Researcher: The target is a Pseudomonadota molybdopterin synthase sulfur carrier subunit: MTITVKFFASLREQVGKSEVQIESSDSLTVEQVWTKVCDNAPLPVHILMAVNKEYSKPDVLVQAGDEVAFFPPVTGG

The starting binder is a nanobody: QVQLVESGGGLVQAGGSLRLSCAASGRISDELLIGWFRQAPGKEREFVAAILWSAGKTYYADSVKGRFTISRDNAKNTVYLQMNSLKPEDTAVYYCAARDLGDGGYDTEDNYDYWGQGTQVTVSS

Here is the predicted structure of the unmutated complex.
């Protein structure tokens, strides 16, 4: 009964892992997922996130069986 | 290596619609940004739209916002560009392009490593 959390590109190196599983019997927000896997560090304001391969926001709820992905910012030039 | 093949170009009247397809094959990573650039005769190639493959986040040039929609079909490894309300100014060769995430802007062609051969879109008045 786990939420799968993935980190892409430079975040993989910053976090020190590419994937982690977290156990939860309750729903968590995407922001709470970040806090849980990143040692209570705040979610960076500009970071990108997805739930089940769809673009998401920090207040979206996830539960066991869901995949949450984090990406570094993608900016224009 | 990623290979990109465009299709769906053609001749259309102003105000009409076309849908372009970009079929991707090869090593398709979860970190790909796939997009469209266009080049009109005598002009530099310009950014149109892009989509982050694994998240579905989209990006658009101001000149096409509200008229063009980029989307993806993960099962078919295909990206689509739906072009509505076409204008003669949209006439160009449209190129599909892809890059891995990294430094540099999503709208800068020099940051894209993989390119299709292009498909012509002609909008008649």
């Amino acid at each position: 009964m786990t939420i799968t959390v993935k980190f892409f590109a430079s975040l993989r190196e910053q976090v020190g892992k590419s994937e982690v599983q977290i156990e939860s019997s309750d729903s968590l927000t995407v922001e709470q997922v970040w806090t849980k896997v990143c040692d209570n560090a705040p979610l960076p304001v500009h970071i990108l996130m997805a739930v089940n391969k769809e673009y998401s926001k920090p207040d979206v709820l996830v539960q066991a069986g869901d995949e949450v992905a984090f990406f570094p910012p993608v900016t224009g030039g | 290596q990623v290979q990109l093949v465009e299709s769906g170009g053609g001749l259309v009247q102003a105000g009409g619609s076309l849908r372009l397809s970009c079929a991707a094959s090869g090593r398709i990573s979860d970190e790909l940004l796939i997009g469209w650039f266009r080049q009109a005769p005598g002009k530099e190639r310009e950014f149109v739209a892009a989509i982050l493959w694994s998240a579905g986040k989209t990006y658009y040039a101001d000149s096409v916002k509200g008229r063009f929609t980029i989307s993806r079909d993960n099962a078919k490894n295909t990206v689509y560009l739906q072009m509505n309300s076409l204008k003669p100014e949209d006439t160009a060769v449209y190129y599909c392009a892809a890059r891995d995430l990294g430094d540099g802007g999503y709208d800068t062609e020099d940051n894209y490593d993989y390119w299709g051969q292009g498909t012509q879109v002609t909008v008649s008045s």

Numbering each chain sequentially, how does the binder sit?

Modeller: Its CDR1 lies against the target's Phe8, Ala9 and Arg12. CDR2 meets target Phe71, Tyr55 and Val74, while CDR3 reaches Ala9, Phe71 and the C-terminal tail, Val74 to Gly77. These structures, and every verdict on whether binding rises, falls or holds, are computed rather than measured. Each mutant is compared with the parent sequence, the best design up to that point.

Researcher: Is the binder's Ala55Gly mutant a tighter or a looser binder?

Modeller: Much looser, by prediction. In CDR2, Ala55 rests on target Phe71 and forms a backbone hydrogen bond with target Tyr55. The mutant cannot be placed reliably. Glycine could still make that bond, so the lost methyl group or a floppier loop may be responsible.

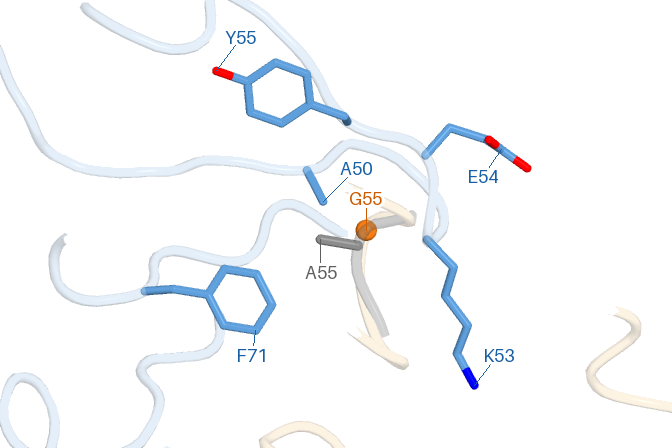
Ala55Gly overlaid on the parent's pose near target Tyr55 and Phe71, with the old side chain gray, the new one orange and target residues blue. These views use one predicted model apiece and draw its polar contacts as dashes; the description keeps to bonds found in a majority of the models.

Researcher: Does Thr108Val in CDR3 make the association less stable?

Modeller: No, it is predicted to become more stable. The substitution swaps a hydroxyl for a methyl in a side chain of similar shape. Both residues only graze target Gly77, so the contacts don't explain the gain. Val108 joins the parent sequence.

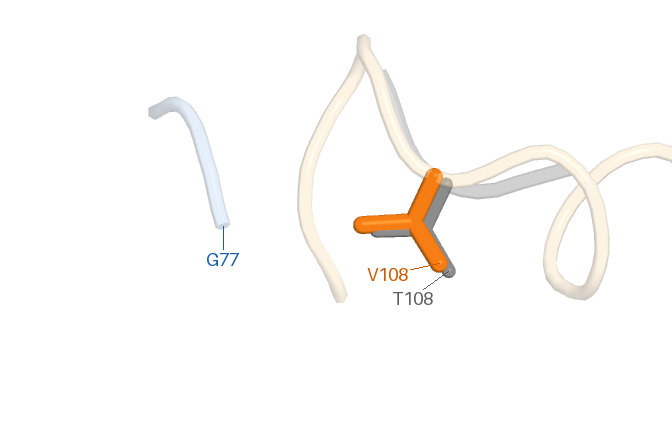
Thr108Val beside target Gly77.

Researcher: Is Asp30Leu in CDR1 likely to strengthen binding?

Modeller: No, it is expected to weaken it. In this parent, Asp30 touches target Phe8 and forms a salt bridge with target Lys53. Leucine keeps the Phe8 contact but cannot pair with the lysine, which probably accounts for the decline.

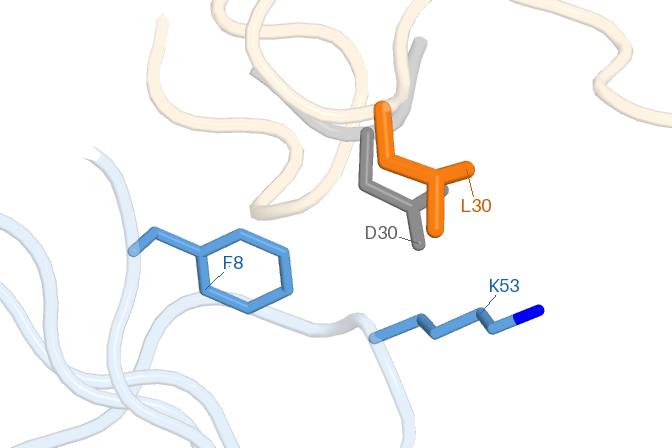
Asp30Leu with target Phe8 and Lys53.

Researcher: How would you describe the impact of Leu52Phe in CDR2?

Modeller: Strongly negative, the prediction says. Leu52 sits against target Phe71. A second aromatic ring might seem a natural partner, but no dependable binding arrangement emerges. Phenylalanine may be too bulky and rigid for the space.

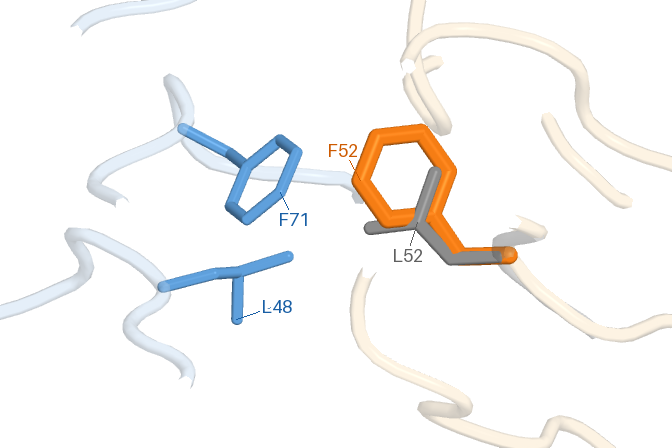
Leu52Phe overlaid on the parent's pose near target Leu48 and Phe71.

Researcher: Is binding better after Leu52Arg, or not?

Modeller: It is predicted to be far worse. Again the mutant's placement is uncertain. Arginine replaces the leucine on target Phe71 with a long, charged side chain, which would presumably be costly to bury among nonpolar neighbours.

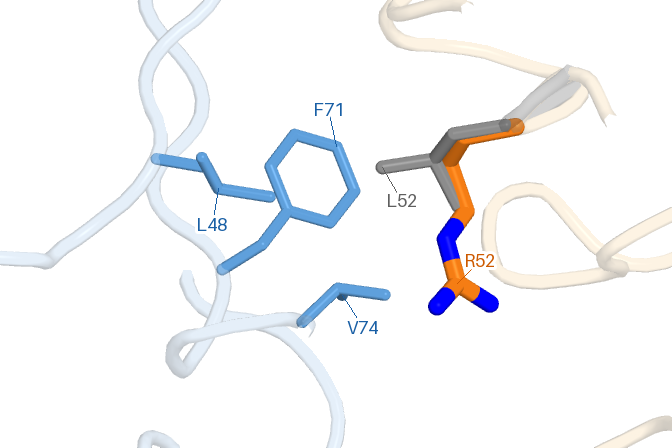
Leu52Arg overlaid on the parent's pose near target Leu48, Phe71 and Val74.

Researcher: What would you anticipate from Tyr106Asp in CDR3?

Modeller: A steep decline in predicted binding. Tyr106 lies along target Val74, Thr75 and Gly76, and its backbone hydrogen-bonds to that of Thr75. With aspartate there is no trustworthy model of the complex. A short, charged group seems a poor replacement for a broad ring against this tail.

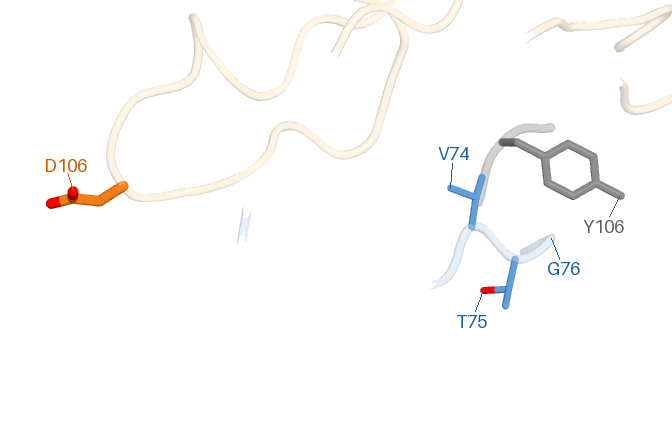
Tyr106Asp overlaid on the parent's pose near target Val74, Thr75 and Gly76.

Researcher: And does Tyr106Ser bind more tightly or more loosely than the parent?

Modeller: Far more loosely, as modelled. Serine offers a hydroxyl and no charge, yet its complex is also poorly defined. Both replacements remove the ring, which suggests that the tyrosine's surface against the target's tail is what matters.

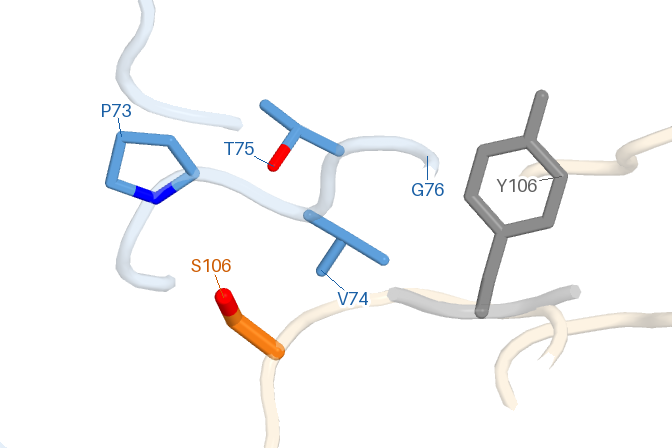
Tyr106Ser overlaid on the parent's pose near target Pro73 through Gly76.

Researcher: Does Leu52Val destabilize the association?

Modeller: Yes, the computed association is less stable, though the drop is smaller than with phenylalanine or arginine. Valine loses leucine's contact with target Phe71 and only brushes Leu48 and Val74. It stays nonpolar but appears too short, so Leu52 remains.

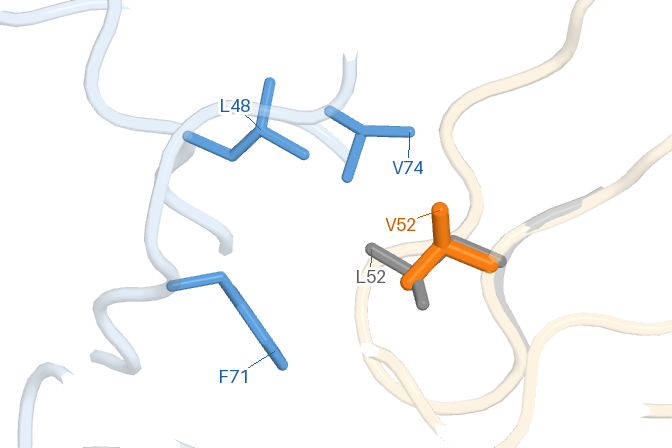
Leu52Val with target Leu48, Phe71 and Val74.

Researcher: Is Ser54Tyr in CDR2 likely to strengthen binding?

Modeller: Yes, the predicted gain is large. Serine touches only target Phe71. Tyrosine keeps that contact, spreads across Phe8, Ala50, Lys53 and Ala69, and hydrogen-bonds to Glu67. The binder's Lys57 also gains contact with target Leu48. The ring plausibly covers a largely nonpolar patch that serine leaves open, with a polar partner waiting at its edge. The parent sequence now carries Thr108Val + Ser54Tyr.

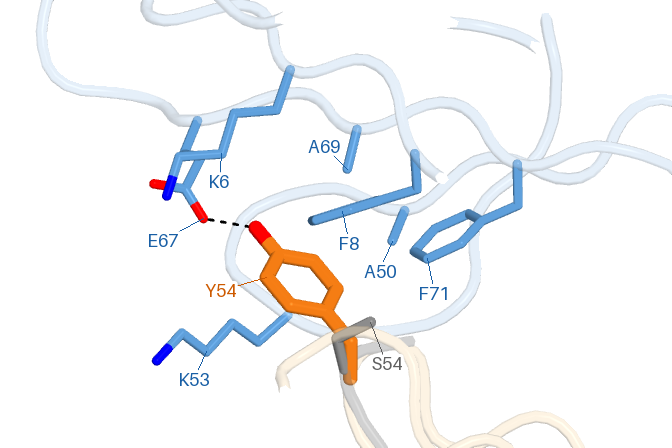
Ser54Tyr with target Phe8, Ala50, Lys53, Glu67, Ala69 and Phe71.

Researcher: What impact does Glu31Met in CDR1 have?

Modeller: A strongly negative one, by prediction. Glu31 rests against target Phe8 and Ala9, hydrogen-bonds to the Ala9 backbone and forms a salt bridge with Arg12. Methionine holds no lasting contact with the target. It has comparable reach but no carboxylate, so those polar bonds probably anchor the side chain.

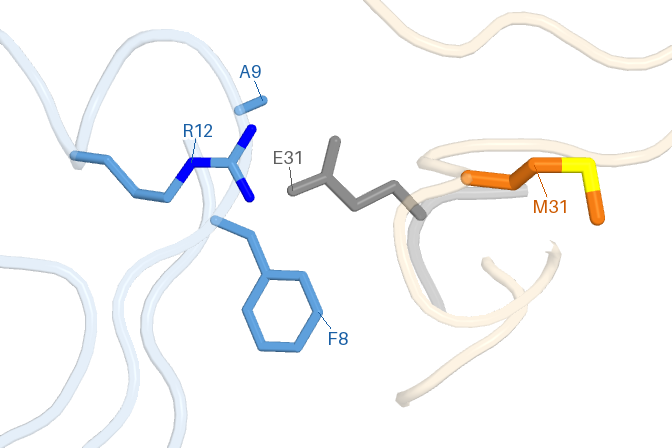
Glu31Met with target Phe8, Ala9 and Arg12.

Researcher: Is binding better after Gly105Leu in CDR3?

Modeller: No, predicted binding is essentially unchanged. Glycine skims target Thr75, Gly76 and Gly77, whereas leucine presses against them, and the binder's Asp107 gains contact with Gly76. The added contact brings no evident benefit, perhaps because this end of the tail offers little nonpolar surface. The parent keeps Gly105.

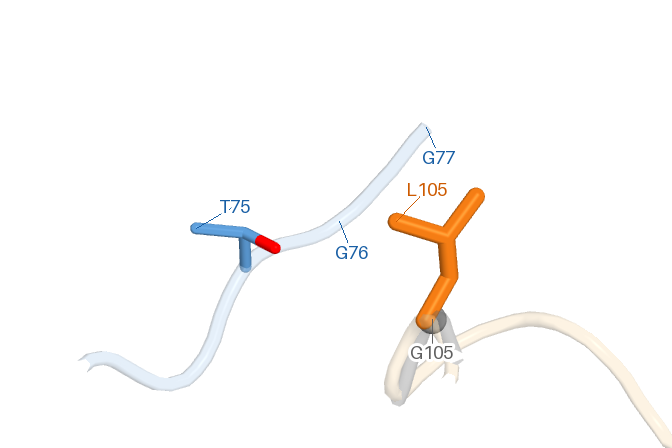
Gly105Leu with target Thr75, Gly76 and Gly77.

Researcher: What outcome would you expect from Tyr54Ala in the binder?

Modeller: A decline in computed binding. Alanine retains only target Phe71, giving up the wider patch and the hydrogen bond to Glu67. Binder Lys57 also leaves target Leu48, and the framework's Arg72 loses a salt bridge with target Glu54. Alanine and serine both trail tyrosine, which supports the value of a large side chain here.

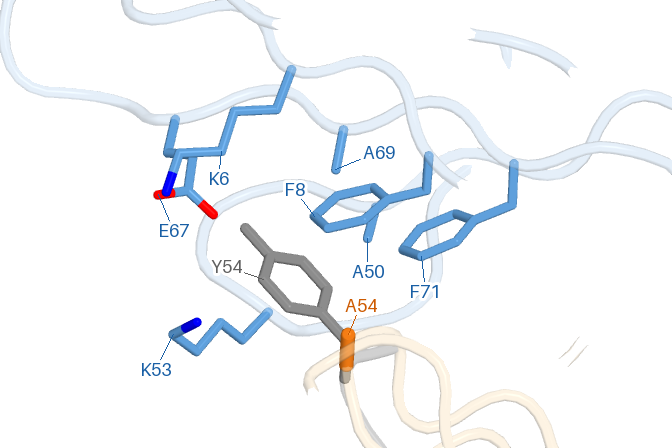
Tyr54Ala with target Phe8, Ala50, Lys53, Glu67, Ala69 and Phe71.

Researcher: With Tyr54 in the parent, is the Leu52Phe mutant tighter or looser?

Modeller: Much looser again, in the prediction. This time the phenylalanine can be placed, touching target Phe8 as well as Phe71. Binder Leu101 and Asp107 gain contacts with target Val74 and Gly76, respectively. However, binder Glu31 loses its packing against target Ala9, and Tyr54 comes off Phe71. The bigger ring seems to make room at its neighbours' expense.

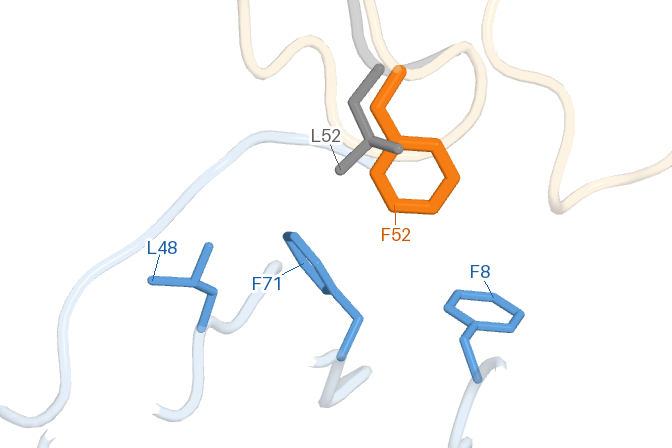
Leu52Phe with target Phe8, Leu48 and Phe71.

Researcher: Does Asp107Tyr in CDR3 make the complex less stable?

Modeller: Yes, the predicted loss is large. Asp107 hydrogen-bonds to the backbone of target Gly77, while tyrosine makes only glancing contact with Thr75. Next door, binder Tyr106 loses its backbone bond to Thr75 and its contact with Gly76, and Lys57 loses target Leu48. The small polar residue probably helps hold the tail in position.

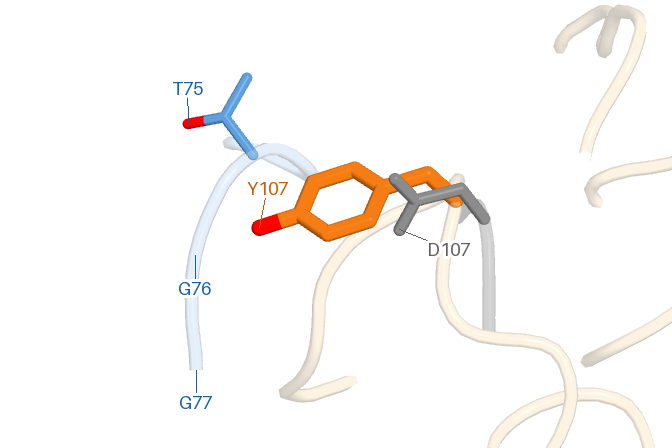
Asp107Tyr with target Thr75, Gly76 and Gly77.

Researcher: Is Leu101Lys in CDR3 likely to strengthen binding?

Modeller: No, it is expected to weaken it greatly. Leucine nestles against target Ala9 and Phe71, but lysine finds no stable partner, and binder Lys57 loses target Leu48. Binder Asp103 gains a hydrogen bond to target Ser10 and contact with Pro72, and Asp107 meets Gly76, without making up the loss. This nonpolar spot appears unsuited to a charge.

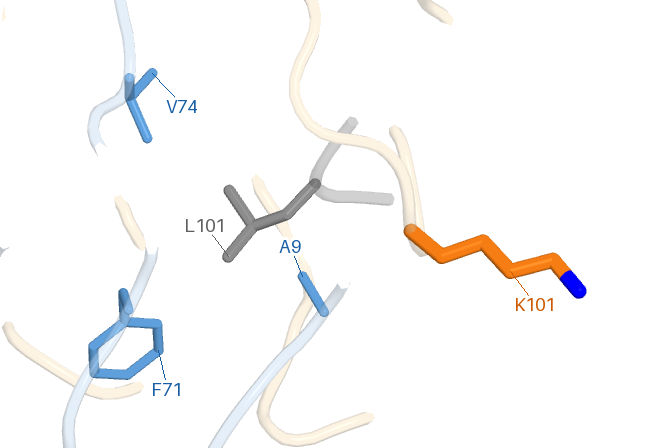
Leu101Lys with target Ala9, Phe71 and Val74.

Researcher: How would you describe the effect of Gly104Ser in CDR3?

Modeller: Negative, according to the prediction. Either residue only lightly touches target Thr75. The binder's Asp103 and Gly105 actually gain backbone hydrogen bonds to Thr75, so the contacts don't account for the decline. The loop may prefer a backbone shape that glycine adopts more easily.

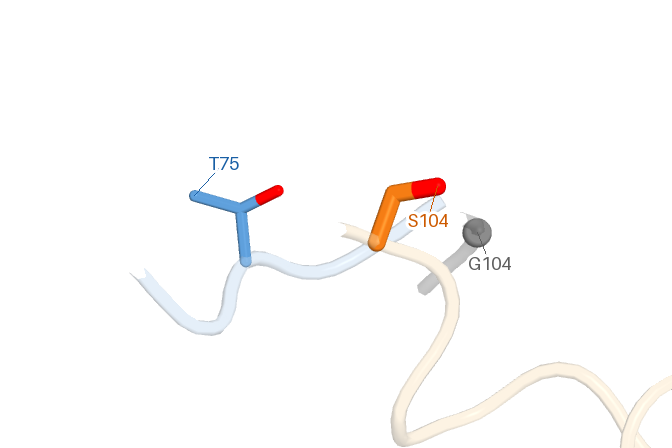
Gly104Ser beside target Thr75.

Researcher: Is binding better after Gly105Tyr, or not?

Modeller: Not better; the computed binding is about the same. Tyrosine lies against target Gly76 and Gly77, where glycine only skims the tail, and binder Asp107 again picks up Gly76. As with leucine, bulk is tolerated without an apparent reward, so Gly105 stays.

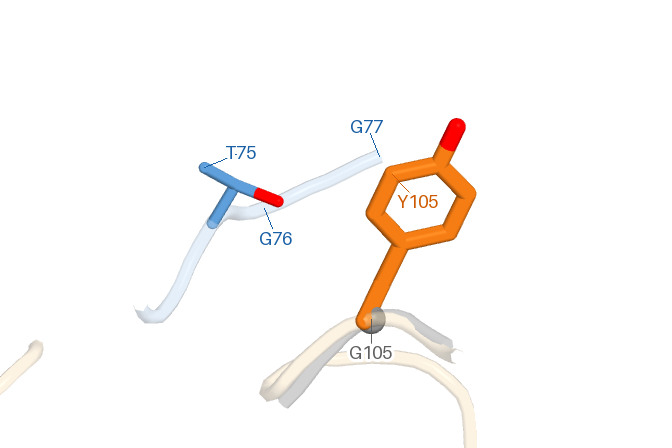
Gly105Tyr with target Thr75, Gly76 and Gly77.

Researcher: Which design comes out best overall?

Modeller: The one with Ser54Tyr + Thr108Val. Its interface is modelled with confidence, and its predicted binding is far better than the starting nanobody's.

Its sequence is: QVQLVESGGGLVQAGGSLRLSCAASGRISDELLIGWFRQAPGKEREFVAAILWYAGKTYYADSVKGRFTISRDNAKNTVYLQMNSLKPEDTAVYYCAARDLGDGGYDVEDNYDYWGQGTQVTVSS

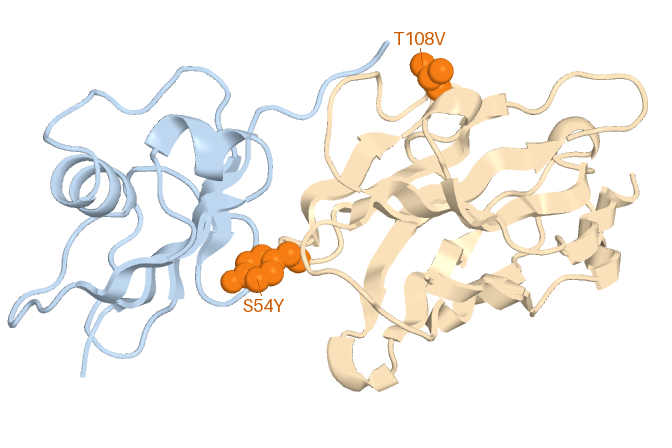
The whole final complex, with the target pale blue, the binder pale orange and the Ser54Tyr and Thr108Val side chains as orange spheres.

Researcher: What does this target want from a binder?

Modeller: The predictions favor close nonpolar coverage of target Phe71 and its surroundings. On the binder, that means leucine at 52, alanine rather than glycine at 55, leucine at 101, and tyrosine at 54, where it reaches both target Phe8 and Glu67. They also favor acidic residues in CDR1: Glu31 for target Arg12 and the Ala9 backbone, and Asp30 near target Lys53.

For the target's tail, the preferred binder residues are the aromatic Tyr106 and the small, polar Asp107, with glycine at 104. Valine is favored over threonine at 108 for reasons that remain unclear, and 105 accepts leucine or tyrosine without gain.

The predictions argue against positive charges at 52 or 101, a larger or smaller side chain at 52, small residues at 54 or 106, a bulky ring at 107, and nonpolar replacements for the CDR1 acids. Added contact is favored where it covers the target's open nonpolar patch without displacing the binder residues already holding it.